# Tuning a minibinder against the toxin RelE

The binder covered a surface of the addiction module toxin RelE, from the Bacteroidota/Chlorobiota group, formed by one face of a helix and the neighboring loops and strand. This surface held both hydrophobic side chains and lysines.

Target sequence: MAKRVIWSHQAHINRKEILQYWNERNKSNQYSRKLNELIKNAVIQISIFPKIGIPTDFEDVRCKTLKDYRIFYKEESDTISILSIWDCRKNPDEIKKIL

Starting 71-residue minibinder: SERMKLLLKLAKLVAKKMKEKGIDVEPFLKAVKENEDDYDELLSVVFKAWVEGFKGEDEEDKEFFEKVFSQ

Backbone model:
């Protein structure tokens, strides 16, 4: 059975920013609509098959790749929490400036 | 790619099951052909067909789907 999906505030923001980027870059909603459907489909896949993502260093947190993005999620007993969507083309060091 | 070959094999299985149930396979086959060069898009096509028609019918299929989707 599919687990119930919860979108974190951060993941919601990530998704909106990704779709806005493509709308602005392409001056069209065609690709962002397709990408949004792929994201929704991937989340359904995760809800049915929680173990399809690769484990991370964080307990119960896995990530699934979609195009140039990684969807990070946490599996709990009754739910899947979508934690963030990361653009793999970004330099990881850009977020570790405070380290 | 090996993951694409596996996904195409899964697409053939799904098409066979659609035919057995009397479901028109031509829209599905067209979508498969249109997306055969993009793994993420083809996976979406095949997964949607499986969820709509066959999810929960055969536990062995679920294990095979999970193996394919774990790429």
């Amino acid at each position: 059975m599919a687990k119930r999906v919860i979108w974190s505030h951060q993941a919601h923001i990530n998704r909106k920013e990704i779709l806005q980027y493509w709308n602005e870059r392409n001056k069209s909603n065609q690709y962002s609509r397709k990408l949004n459907e792929l994201i929704k489909n991937a989340v359904i896949q995760i809800s049915i098959f929680p173990k399809i993502g690769i484990p991370t260093d964080f307990e119960d947190v896995r990530c699934k790749t979609l195009k140039d993005y990684r969807i990070f999620y946490k599996e709990e007993s009754d739910t899947i929490s979508i934690l963030s969507i990361w653009d793999c083309r970004k330099n990881p060091d850009e977020i570790k400036k405070i380290l | 790619s090996e993951r694409m070959k596996l996904l195409l094999k899964l697409a053939k299985l799904v098409a066979k099951k659609m035919k057995e149930k009397g479901i028109d396979v031509e829209p599905f086959l067209k979508a498969v052909k249109e997306n055969e060069d993009d793994y993420d898009e083809l996976l979406s096509v095949v997964f949607k067909a499986w969820v709509e028609g066959f999810k929960g019918e055969d536990e062995e299929d679920k294990e095979f789907f999970e193996k394919v989707f774990s790429q």

All structures and changes in binding described here were predicted, and none was measured. Each variant was compared with the parent, the best design up to that point, and replaced it only by ranking higher. Mutations always refer to the binder.

## 1. L10A

With L10A, the design ranked much higher and became the parent. Neither leucine nor alanine at this site in helix 1 made steady contact with RelE. Elsewhere, the backbone of binder Phe69 gained a hydrogen bond to target Gln45, and Ser70 replaced Lys62 against target Phe49. The smaller side chain may have let the helices settle differently, but the contacts do not establish a cause.

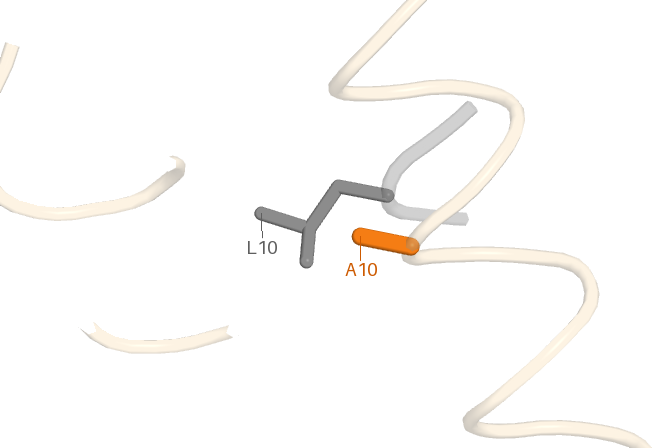
L10A, with no target residue near enough to draw; close-ups show old side chains in gray, new ones in orange and target residues in blue. These views use one predicted model apiece and draw its polar contacts as dashes; a bond that most other predictions lack is treated as absent in the text.

## 2. D40E, F47H, K55R, Q71V

The calculation disfavored D40E, F47H, K55R and Q71V together. All four positions kept their partners, and binder Ser44 gained contact with target Asn41, so the contacts leave the decline unexplained. Possibly the more polar His47 suited target Ile44 less well than phenylalanine had.

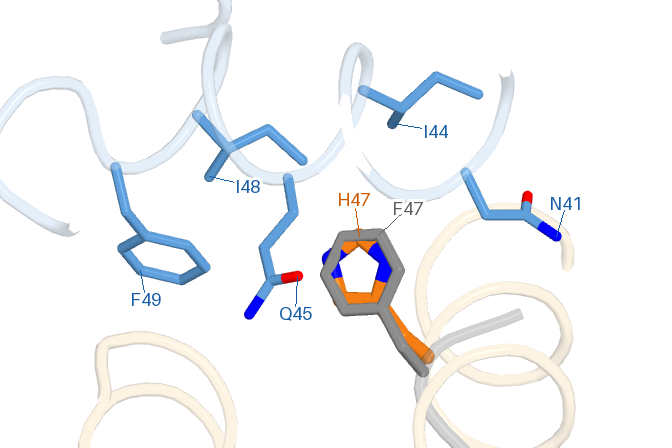
F47H beside target Asn41, Ile44, Gln45, Ile48 and Phe49.

## 3. V14T, L43N, V51Y, F65L

Combining V14T, L43N, V51Y and F65L improved the modelled interface, and all four were carried forward. In helix 3, Asn43 hydrogen-bonded to target Gln45, which leucine had only grazed. Tyr51 lay against target Ile44 and Ile48, where valine had scarcely reached Ile48. Leu65 brushed target Phe49, while Thr14 made no steady contact.

Binder Phe47 and Trp50 also engaged Ile48 as Lys55 left it, and Lys62 returned to Phe49, though the contacts that Phe69 and Ser70 had gained in variant 1 disappeared. Better polar pairing and fuller hydrophobic coverage were plausible contributors, but no mutation was isolated.

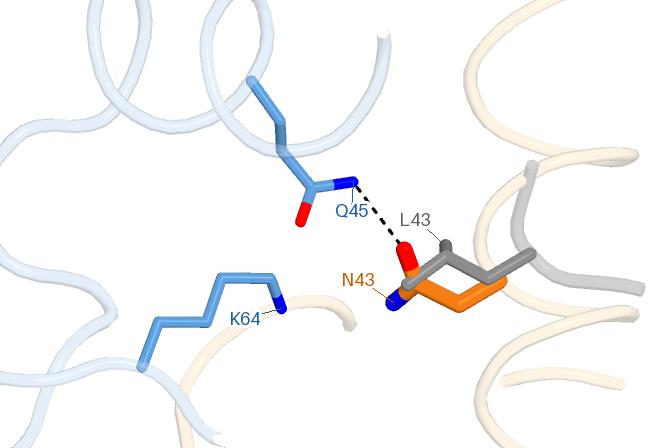
L43N beside target Gln45 and Lys64.

## 4. D38L, E41Y, Y51R, S70P

The variant carrying D38L, E41Y, Y51R and S70P ranked far lower and could not be placed reliably on RelE. In the parent, Asp38 formed a salt bridge with target Lys67, and Glu41 with both Lys34 and Lys67. Removing these acids, while putting a charge beside the target's isoleucines at binder position 51, probably weakened predicted binding.

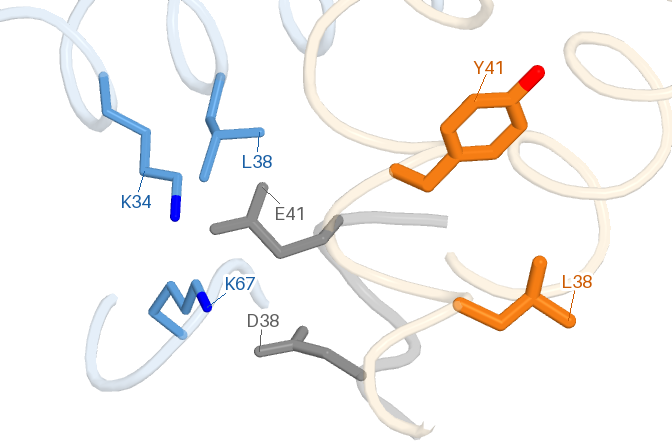
E41Y and D38L, laid onto the parent's pose, with target Lys34, Leu38 and Lys67.

## 5. D38N, E41R, E66D, Q71D

Together, D38N, E41R, E66D and Q71D were predicted to be very harmful, and the binding mode became uncertain. Arg41 would have brought positive charge toward the target's lysines just as Asn38 removed negative charge. The set also replaced the terminal Gln71, which in the parent rested against target Ile54, Lys64 and Thr65 and hydrogen-bonded to the backbones of Ile52 and Thr65.

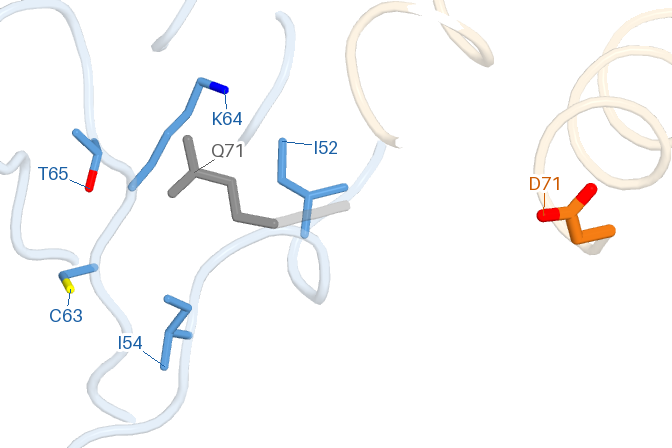
Q71D, laid onto the parent's pose, with target Ile52, Ile54, Cys63, Lys64 and Thr65.

## 6. W50F

W50F alone made the modelled interface deteriorate sharply. Trp50, in helix 3, had covered target Ile48 and Phe49, whereas phenylalanine held neither. Binder Lys62 and Phe69 also lost contacts. The larger indole ring apparently supplied reach that a smaller aromatic could not.

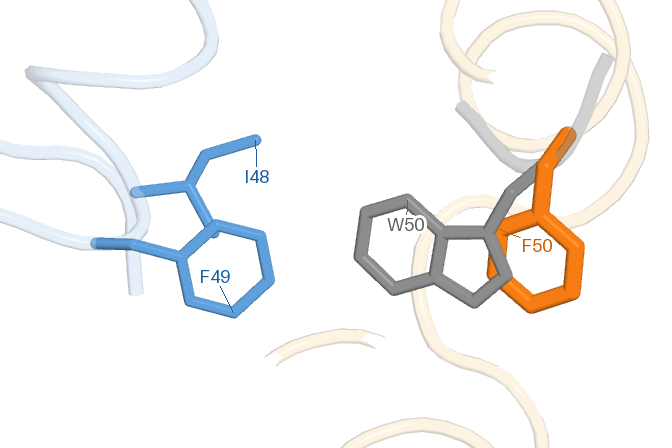
W50F beside target Ile48 and Phe49.

## 7. K48H

K48H underperformed badly in silico. Lysine and histidine at this helix 3 site both merely skimmed target Asn41, so local contacts do not explain the result. Farther away, binder Gln71 lost its hold on target Ile52, Ile54 and Lys64, suggesting an indirect effect.

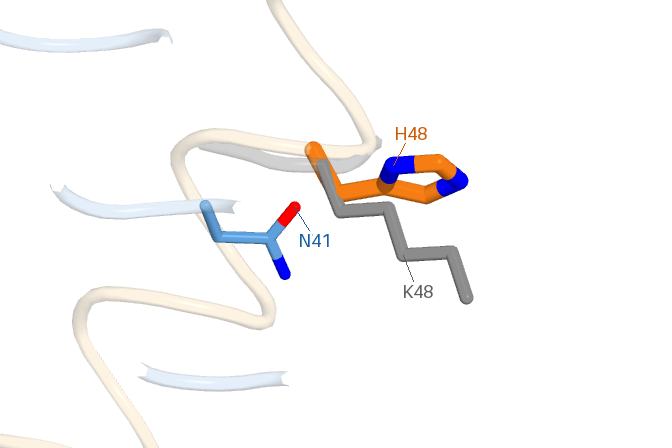
K48H beside target Asn41.

## 8. D38Y, D40E, Y51W, E66V

The set D38Y, D40E, Y51W and E66V was strongly disfavored. Tyr38 gave up the salt bridge to target Lys67, and Glu40 kept Leu66 but lost Lys67, including the hydrogen bond to its backbone. Glu40 had preserved that bond in variant 2, so its extra length was probably not the sole cause. Val66 still met target Phe49, but Trp51 lost Ile44, and binder Trp50 lost both its partners.

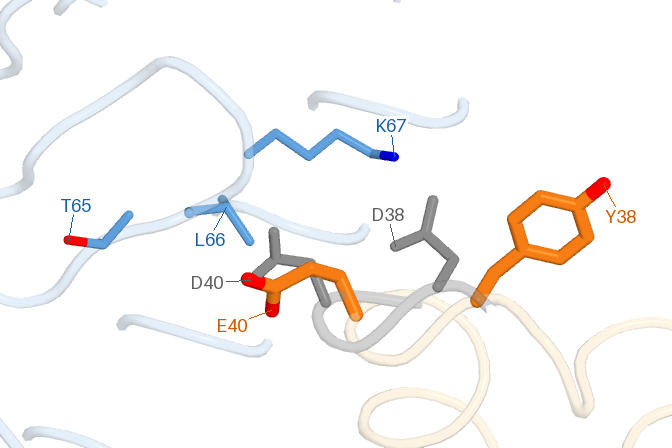
D40E and D38Y beside target Thr65, Leu66 and Lys67.

## 9. N43Q, Y51A, S70Y, Q71M

With N43Q, Y51A, S70Y and Q71M, the design fell far below the parent in the ranking. The longer Gln43 hydrogen-bonded to target Lys64 instead of Gln45. Ala51, presumably too short, left the target's isoleucines, and Met71 kept none of glutamine's contacts. Tyr70 reached target Lys51 and Ile52, evidently without compensating.

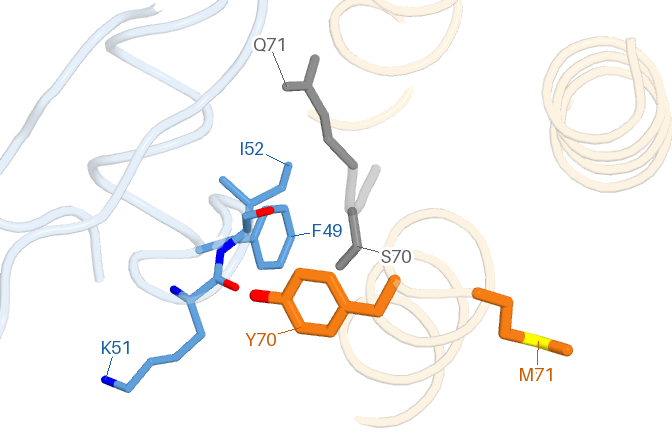
Q71M and S70Y, with the parent laid onto the new pose, beside target Phe49, Lys51 and Ile52.

## 10. E41A

E41A was predicted to be harmful. In helix 3, Glu41 had lain along target Lys34, Leu38 and Lys67 and paired with both lysines; alanine retained only a faint contact with Leu38. Binder Phe69 and Gln71 loosened too. This single mutation suggested that glutamate's charge, length or both mattered.

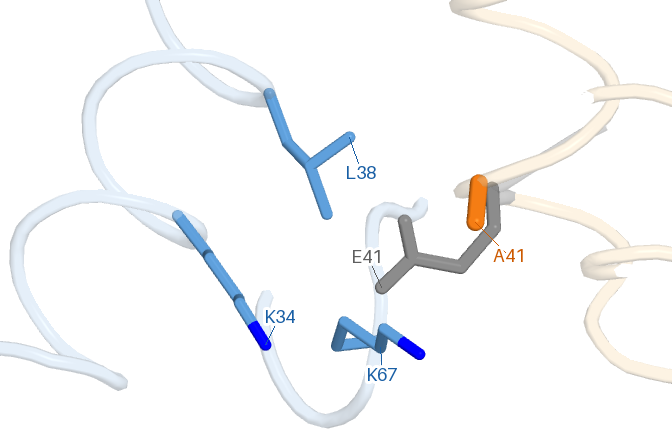
E41A beside target Lys34, Leu38 and Lys67.

## 11. E41D, K55R, F69L, Q71L

The modelled interface deteriorated greatly under E41D, K55R, F69L and Q71L. Asp41 preserved both salt bridges but, being shorter, lost glutamate's close packing. Leu69 lost target Ile52, Leu71 made no steady contact, and position 55 stayed out of the interface. Keeping the charge pairs was not enough in this combination.

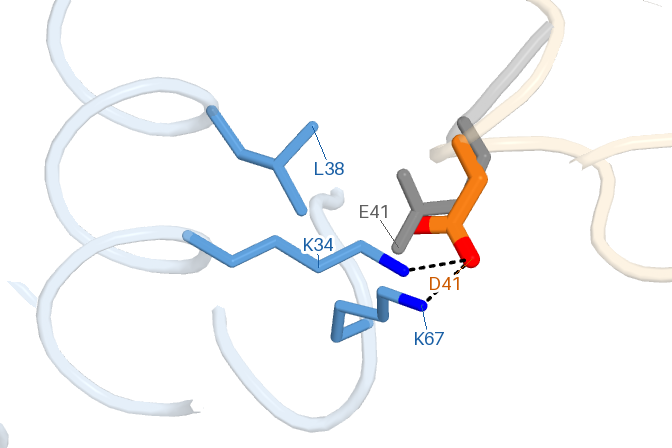
E41D beside target Lys34, Leu38 and Lys67.

## 12. F47V, L65S, S70F, Q71Y

A variant with F47V, L65S, S70F and Q71Y ranked much lower. Val47 touched target Asn41 instead of Ile48, Tyr71 disengaged, and binder Trp50 lost Ile48 and Phe49. Ser65 and Phe70 both met target Phe49, and binder Lys48 formed a salt bridge with target Glu37, but these gains apparently could not replace the lost contacts.

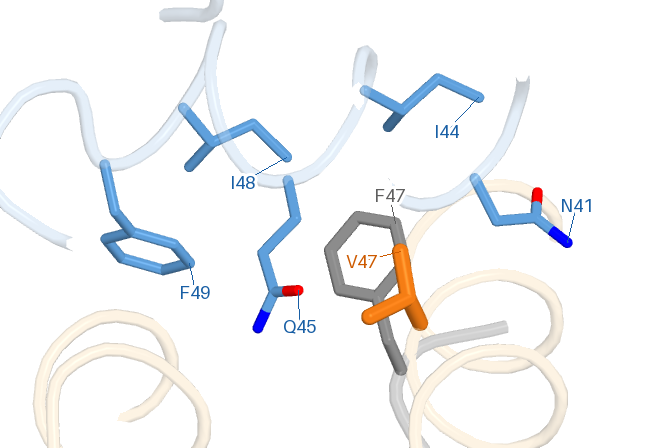
F47V beside target Asn41, Ile44, Gln45, Ile48 and Phe49.

## 13. D40N, E41Q, F47L, E66S

The calculation heavily disfavored D40N, E41Q, F47L and E66S, and gave no trustworthy placement. The amides at binder positions 40 and 41 kept the acids' shapes but removed their charge near target Lys67. Leu47 also removed a ring from the hydrophobic patch, and Ser66 shortened a side chain that had met target Phe49. Their separate effects were unresolved.

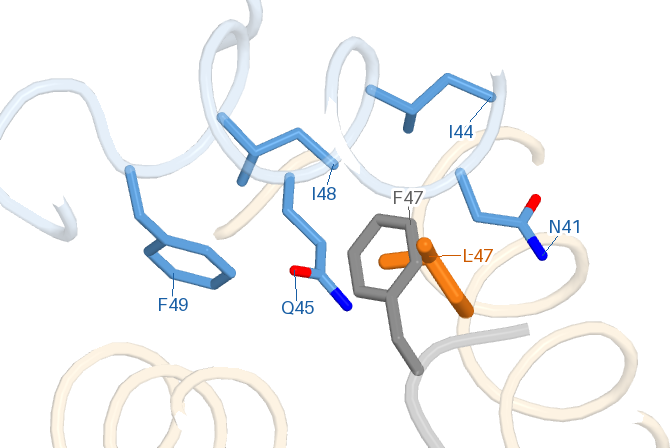
F47L beside target Asn41, Ile44, Gln45, Ile48 and Phe49.

## 14. F69E

By itself, F69E was predicted to be severely harmful, leaving the binder's position in doubt. Phe69, in helix 4, had nestled against target Gln45, Phe49 and Ile52. A charged carboxylate was probably a poor substitute for a ring on this largely nonpolar surface.

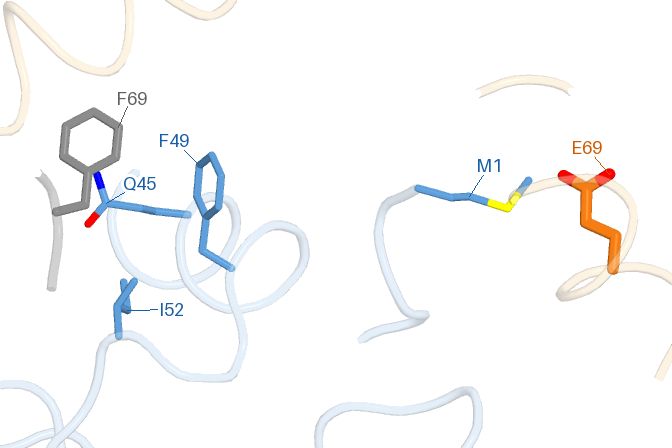
F69E, laid onto the parent's pose, with target Met1, Gln45, Phe49 and Ile52.

## 15. F47V, E66L, F69Q, Q71W

Combined, F47V, E66L, F69Q and Q71W underperformed by a wide margin in silico. Binder Val47, Trp50 and Tyr51 all lost target Ile48. Leu66 moved from target Phe49 to Met1, Gln69 kept only Phe49, and Trp71 found no steady partner. The salt bridge to target Glu37 reappeared, again seemingly unable to offset thinner hydrophobic coverage.

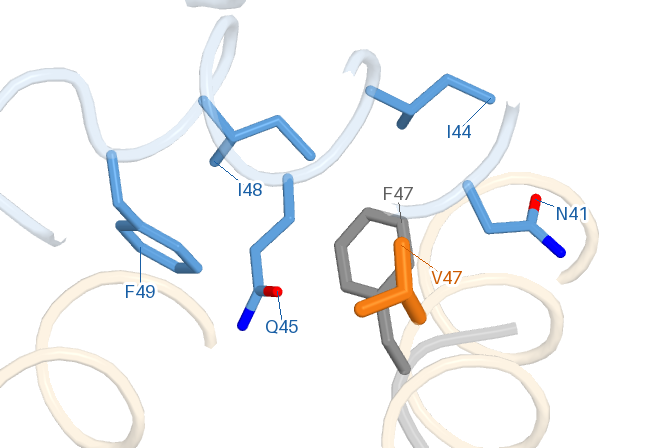
F47V beside target Asn41, Ile44, Gln45, Ile48 and Phe49.

## 16. N43H

N43H ranked far lower. Histidine kept the hydrogen bond to target Gln45, but binder Trp50 lost Ile48 and Lys62 lost Phe49. Binder Phe69 traded its packing against Gln45 for a backbone hydrogen bond, and Ser70 met Phe49. The bulkier ring may have shifted how the binder sat.

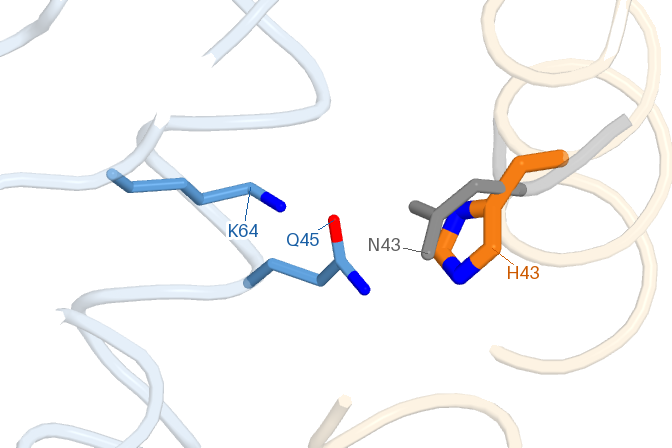
N43H beside target Gln45 and Lys64.

## The resulting design

Variant 3 was the best overall, carrying L10A, V14T, L43N, V51Y and F65L. It ranked far above the start, with a confidently predicted interface.

Final sequence: SERMKLLLKAAKLTAKKMKEKGIDVEPFLKAVKENEDDYDELNSVVFKAWYEGFKGEDEEDKEFLEKVFSQ

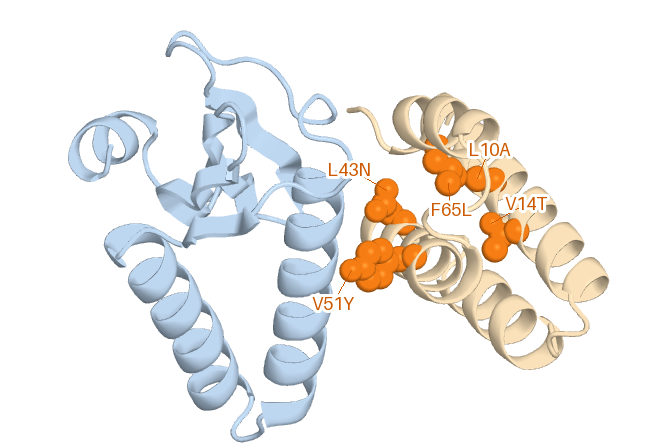
The final complex, with the target in pale blue, the binder in pale orange and side chains that differ from the start as orange spheres.

## What RelE wants from a binder

The predictions favored large aromatics over the target's Ile44, Ile48, Phe49 and Ile52. Single mutations supported binder Trp50 and Phe69, while the evidence for Phe47 and Tyr51 came from combinations. Facing target Lys34 and Lys67, they favored an acidic cluster of Asp38, Asp40 and Glu41, with only Glu41 tested alone.

The favored polar contacts were a compact Asn43 against target Gln45, Ser44 against target Asn41, and a terminal Gln71 beside the target's strand. Binder Ala10 and Lys48 were also preferred despite little or no direct contact.

The calculations argued against shrinking the aromatics, putting charge on the hydrophobic patch, neutralizing the acids or enlarging Asn43. New peripheral contacts did not rescue any variant that lost central ones.